# Designing a minibinder for a phage AAA-ATPase

A phenylalanine on a β-strand is the landmark of this site, with nonpolar strand residues and a methionine-bearing helix nearby. The target is an AAA-ATPase, possibly a single domain of it, from an unclassified Caudoviricetes virus. Every structure here is a model, and every gain, loss or tie is estimated by computation, not measured.

Target sequence: MGKHSKPVPERIPGEWRPNTTVVELFGDRQSGKTEMVCRYAYADILFEGRKVVYVSRTHAESREAFHRMRALFAKLPVSPDALDRSFEFRNSGVGTEIRFGDHAKMWFESYRGGGRWRGAHVDTVIFDAFDTVPNRDVLVDVMPALAMSKNPKLVVATCA

Starting binder, 86 residues: MKFTEEQIRAVAERLGMSDGVGDVELLESSDDDDNAVQLFRVEYSEDDRPRVAYVVPRTEDNRIIPSFFFGEDAEEKARAYAELYR

A model of the two together, with the target as the first chain:
Amino acid sequence: MGKHSKPVPERIPGEWRPNTTVVELFGDRQSGKTEMVCRYAYADILFEGRKVVYVSRTHAESREAFHRMRALFAKLPVSPDALDRSFEFRNSGVGTEIRFGDHAKMWFESYRGGGRWRGAHVDTVIFDAFDTVPNRDVLVDVMPALAMSKNPKLVVATCA
Amino acid sequence: MKFTEEQIRAVAERLGMSDGVGDVELLESSDDDDNAVQLFRVEYSEDDRPRVAYVVPRTEDNRIIPSFFFGEDAEEKARAYAELYR
């Protein structure tokens, strides 16, 4: 019953501003999608000074992405003192985030958790484990969150 | 609308595909209708290990929207996804 066709992820609604970059990633949980979106965010933070929000199924999964980001930044060929002066890594009960310099920031959220990012202005939204989203109303919040960016980006990673 | 291997390479490189993008190969391109359906194979490296992704691009609002497929069944899934847009 309903098993005759390949699973096909539901299309992301396409009424984005003309300058919006949208990328879809599909694969099972061991395909490296989370590492890929982390590397995407790494470049955004380090080289473009962007504000990035990462959202996944649970706090635990978002904290895994936070640790992956820390590991990526730890590979920079800089002294520990230079790293501490440039980066702030926060992982507490009130929030998980990375700050770099004066402008770049990355929030780590879950689909059922707060939504503080919904009232923020960001440059990149990353939805990981999108197959687990409670409902697609979260997409309605993307446009306002990206509205002030000159180069808005949406990345959606789906286990399929 | 049809995309070039160079455009697909540029998108893959923006994804930060690890140690770099190798060969980008157009595997299929529909010539039968106004809707070009394309499938690309992208070779890349991750921690010095060869990896492959399959890409089904589409156009929305004059921009490329690539769908990347990773993992063991990636080619099969990418082909199935591409067939839905014929």

The binder's fourth strand pairs with the target strand carrying Phe26. Each candidate is compared with the parent sequence, the best design up to that point. Mutations are always in the binder.

1. What happens with glutamine in place of Phe70, which packs against the target's Leu25, Ser31 and Met36 and forms a backbone hydrogen bond with Phe26? Predicted binding is weaker, so the parent sequence stays. Glutamine keeps the backbone bond and the Met36 contact and hydrogen-bonds to Ser31's backbone, but loses Leu25. A polar amide probably fills this greasy patch less well than a ring.

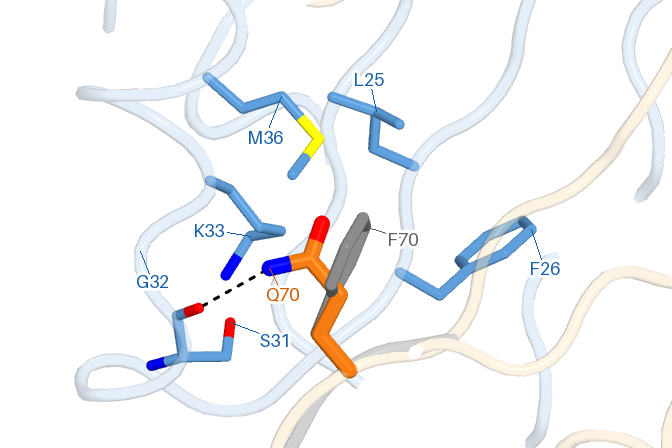
Glutamine in place of Phe70 near Leu25, Ser31 and Met36, with the old side chain gray, the new one orange and target residues blue. Dashes in these pictures mark polar contacts in a single prediction; the description keeps to bonds found in a majority of the models.

2. Binder Arg14 lies near the target's Lys153, another positive charge; how does glutamine in its place fare? Predicted binding is about the same, and the mutation is dropped. Gln14 only grazes target Tyr40, which binder Leu15 stops contacting. Relieved repulsion may be offset by lost packing.

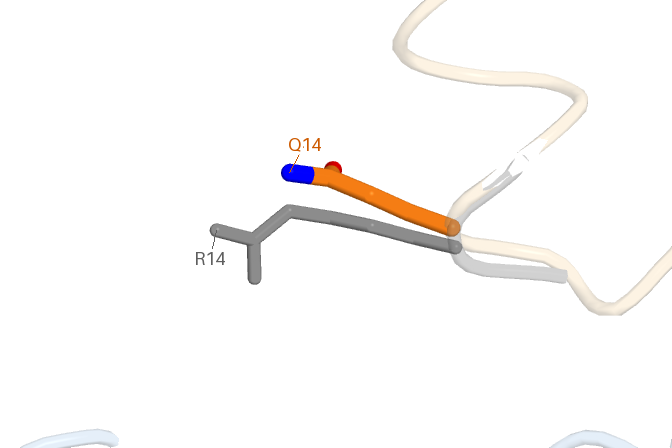
Glutamine in place of Arg14, with no target residue close enough to draw.

3. What about valine in place of Met17, phenylalanine in place of Glu46 and glutamate in place of Ala80? Only Met17 has a steady target contact, with Met36. This candidate is expected to be a stronger binder and becomes the parent sequence. On the target, Phe46 rests against Gly32 and Glu35, while Val17 just brushes Arg39 and Glu80 brushes Val8. Removing an acid near Glu35 could help, but no mutation can be credited alone.

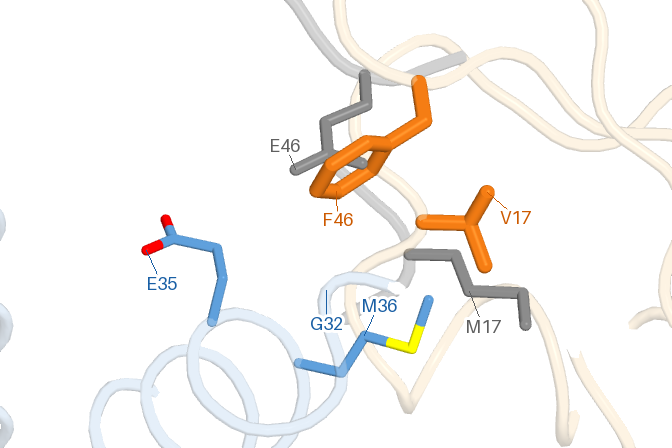
Phenylalanine in place of Glu46 and valine in place of Met17, with target Gly32, Glu35 and Met36.

4. Pro66, in the pairing strand, touches target Val23 and makes a backbone bond to Glu24; what does phenylalanine in its place do? Predicted binding is stronger, and the mutation joins the parent sequence. Phe66 packs on target Thr21 and bonds through its backbone to both Val22 and Glu24. Binder Ile64 also pairs with Thr20, and binder Arg14 gains a salt bridge to Glu48. Proline lacks a backbone NH, so replacing it likely lets the shared sheet extend.

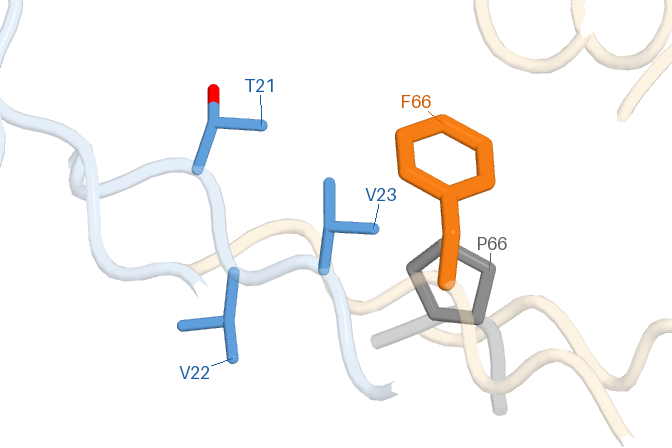
Phenylalanine in place of Pro66, beside target Thr21, Val22 and Val23.

5. How does a candidate fare with serine in place of Arg63, alanine in place of Ile64 and glutamine in place of Lys77? Arg63 lies against target Trp16, Ile64 pairs with Thr20 and Val22, and Lys77 bonds to Ala160's backbone near the like-charged Lys6. Predicted binding holds level, and none is kept. Ser63 hydrogen-bonds to the target backbone at Arg17 and Thr20, Ala64 preserves the pairing, and Gln77 makes only glancing contact. Gains and losses may cancel.

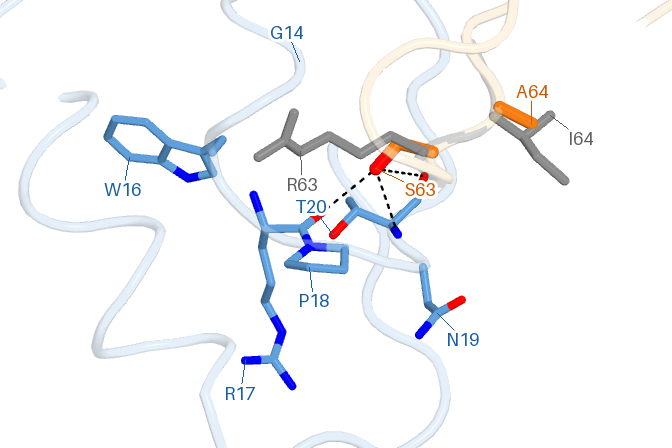
Serine in place of Arg63 and alanine in place of Ile64, near target Trp16, Arg17 and Thr20.

6. What follows from proline in place of Phe46, whose ring sits on target Gly32? Expected binding is essentially unchanged, so Phe46 remains. Proline makes no lasting contact, which suggests that the ring's packing is not what drives the gain in candidate 3.

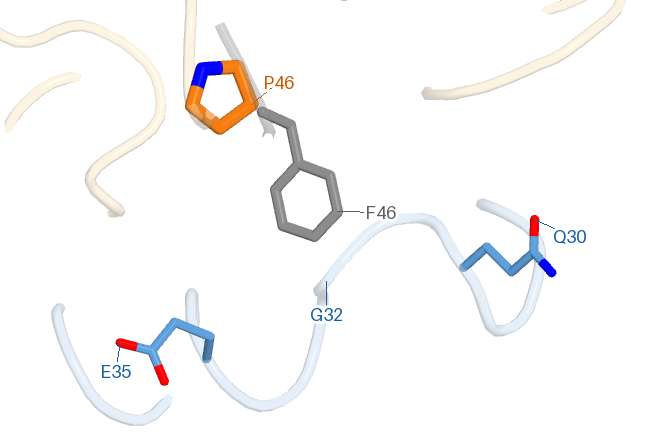
Proline in place of Phe46, near target Gln30, Gly32 and Glu35.

7. What is the effect of tyrosine in place of Phe68, tryptophan in place of Phe69 and phenylalanine in place of Leu84? Phe68 covers target Val23 and Leu25 while pairing with Glu24 and Phe26, Phe69 packs on Phe26, and Leu84 skims Val8. The candidate is expected to be a weaker binder and is set aside. Tyr68 keeps the pairing and Leu25 but loses Val23, Trp69 still meets Phe26, and Phe84 reaches Lys6. A hydroxyl may suit the nonpolar surface poorly, though any of the three could be responsible.

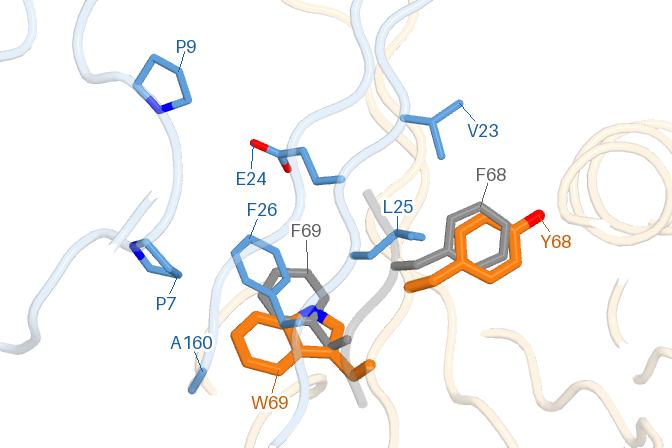
Tyrosine in place of Phe68 and tryptophan in place of Phe69, with target Val23, Leu25 and Phe26.

8. Asp47 sits in a binder loop without steady target contact; what does arginine in its place do? Predicted binding hardly moves, and the parent sequence stands. Arginine finds no partner either, so charge here probably matters little.

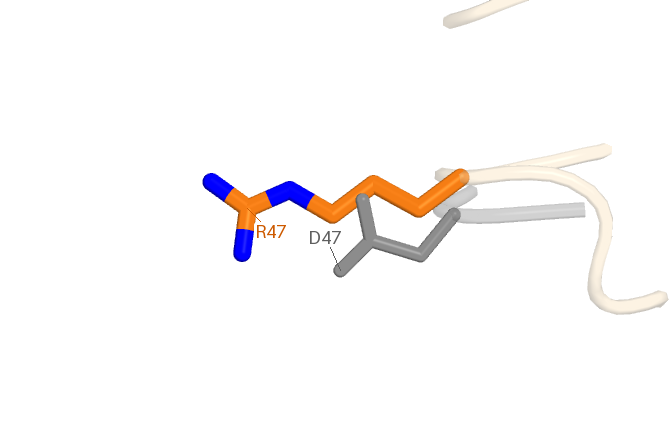
Arginine in place of Asp47, with no target residue near enough to show.

9. What happens with methionine in place of Arg63, the residue against target Trp16? Predicted binding is far weaker, and the mutation is discarded. The binder adopts a different pose, with Met63 against target Ser31, Gly32, Lys33 and Met36. The nonpolar patch may attract methionine, but the contacts do not establish why the pose shifts.

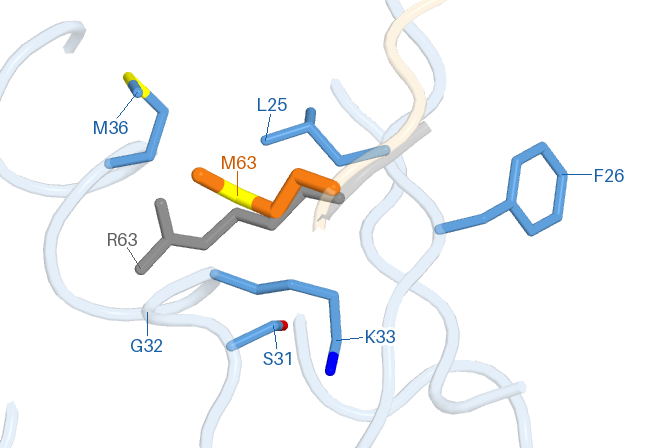
Methionine in place of Arg63 near target Ser31, Gly32, Lys33 and Met36, with the old binder laid onto the new pose.

10. What about tryptophan in place of Arg58, arginine in place of Ile64 and aspartate in place of Tyr85? Arg58 now has no steady target partner, Ile64 pairs with Thr20 and Val22, and Tyr85 leans on Arg11. Predicted binding is comparable, and the parent sequence is retained. Trp58 picks up target Lys6, Asp85 loses Arg11, and Arg64 keeps the pairing. One contact may simply replace another.

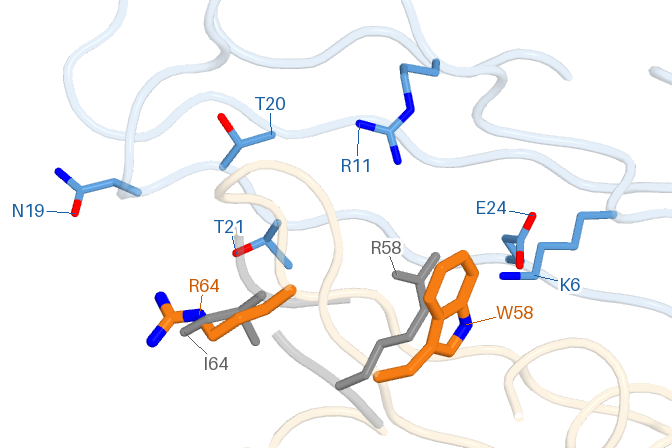
Arginine in place of Ile64 and tryptophan in place of Arg58, near target Lys6, Arg11 and Thr20.

11. What comes of proline in place of Ala36, proline in place of Ile64 and isoleucine in place of Phe66? Ala36 has no steady target contact, Ile64 pairs with Thr20 and Val22, and Phe66 pairs with Val22 and Glu24 while touching Thr21. The candidate is expected to bind about as well and is not adopted. Pro36 stays clear, and Pro64 loses the Thr20 bond but takes over packing on Thr21. Ile66 keeps its pairing, suggesting that the backbone matters more there than the ring.

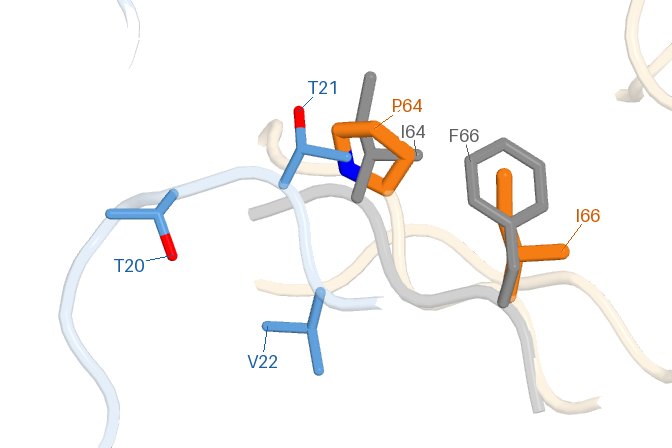
Isoleucine in place of Phe66 and proline in place of Ile64, along target Thr20, Thr21 and Val22.

12. Lys77 bonds to the backbone of target Ala160, close to Lys6; how does arginine in its place compare? Predicted binding is much the same, so lysine stays. Arginine keeps that bond without sitting close to Lys6, apparently a minor difference.

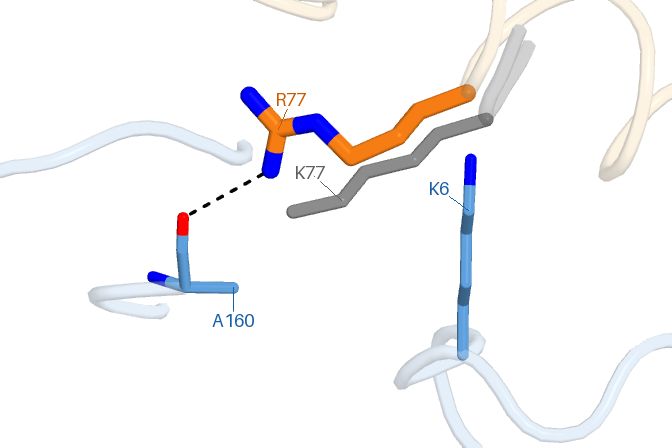
Arginine in place of Lys77, with target Lys6 and Ala160.

13. What does leucine do in place of Ile64, which pairs with target Thr20 and Val22? There is no real change in predicted binding, and isoleucine is kept. Leucine makes the same backbone bonds, which presumably depend little on side-chain shape.

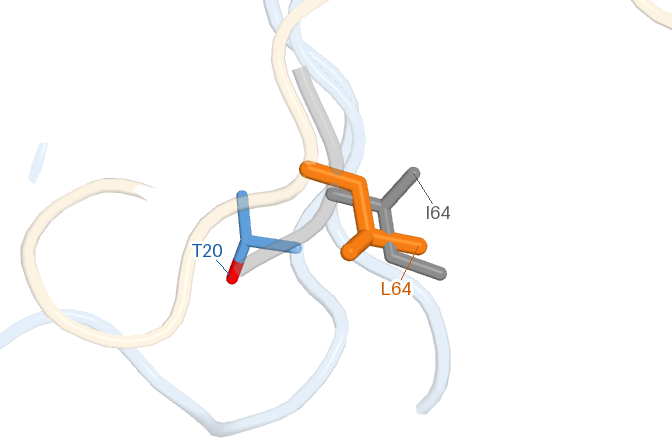
Leucine in place of Ile64, beside target Thr20.

14. What results from isoleucine in place of Arg63, isoleucine in place of Phe70 and arginine in place of Glu80? Arg63 touches target Trp16, Phe70 covers Leu25, Ser31 and Met36, and Glu80 now packs on Val8. This candidate is expected to be a much weaker binder and goes no further. Ile63 moves to Thr20, Arg80 loses Val8, and Ile70 loses Leu25. That last loss echoes candidate 1 and may contribute, but the three effects cannot be separated.

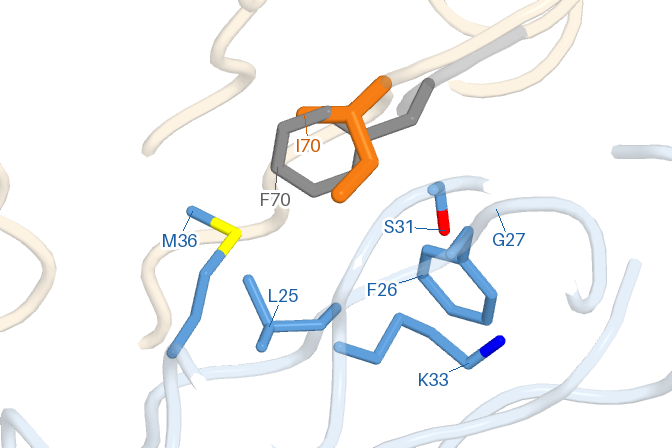
Isoleucine in place of Phe70, near target Leu25, Ser31 and Met36.

15. How does tryptophan fare in place of Arg63, against target Trp16? Predicted binding stays about even, and arginine remains. Trp63 packs on target Ile12, Trp16 and Thr20, so a broad ring appears to fit, though the added contact brings no evident benefit.

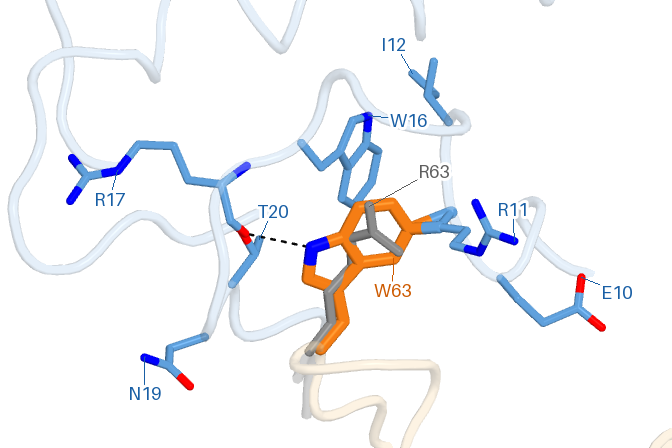
Tryptophan in place of Arg63, among target Ile12, Trp16 and Thr20.

The best design is candidate 4, carrying Val17, Phe46, Phe66 and Glu80. Its modelled interface is confident, and its predicted binding is far stronger than the starting binder's.

Final sequence: MKFTEEQIRAVAERLGVSDGVGDVELLESSDDDDNAVQLFRVEYSFDDRPRVAYVVPRTEDNRIIFSFFFGEDAEEKAREYAELYR

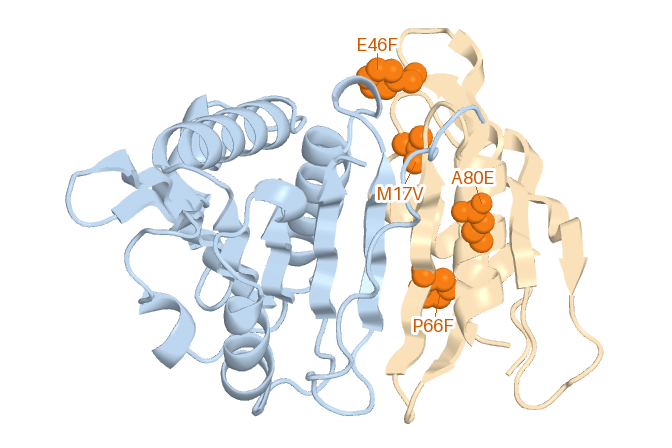
The final complex, with the target pale blue, the binder pale orange and side chains that differ from the start as orange spheres.

The predictions favor a binder strand that pairs with the target from Thr20 to Phe26, through binder positions 64, 66, 68 and 70. Position 66 does best with a backbone NH, so avoid proline there, while position 64 accepts varied side chains. Phenylalanine is favored at 70, over target Leu25 and Met36; candidates with glutamine or isoleucine there are predicted to bind more weakly. Phenylalanine also looks safest at 68 and 69, against target Val23, Leu25 and Phe26, although those positions are only changed together.

Around this core, binder Leu15 covers the target's nonpolar strand and helix surface, Tyr81 meets Phe26 and Glu24, and Arg14 and Glu60 form salt bridges. At position 63, the predictions tolerate arginine, tryptophan or, alongside other mutations, serine, but warn against methionine and leave isoleucine suspect. Extra contacts at the rim do not by themselves promise stronger predicted binding.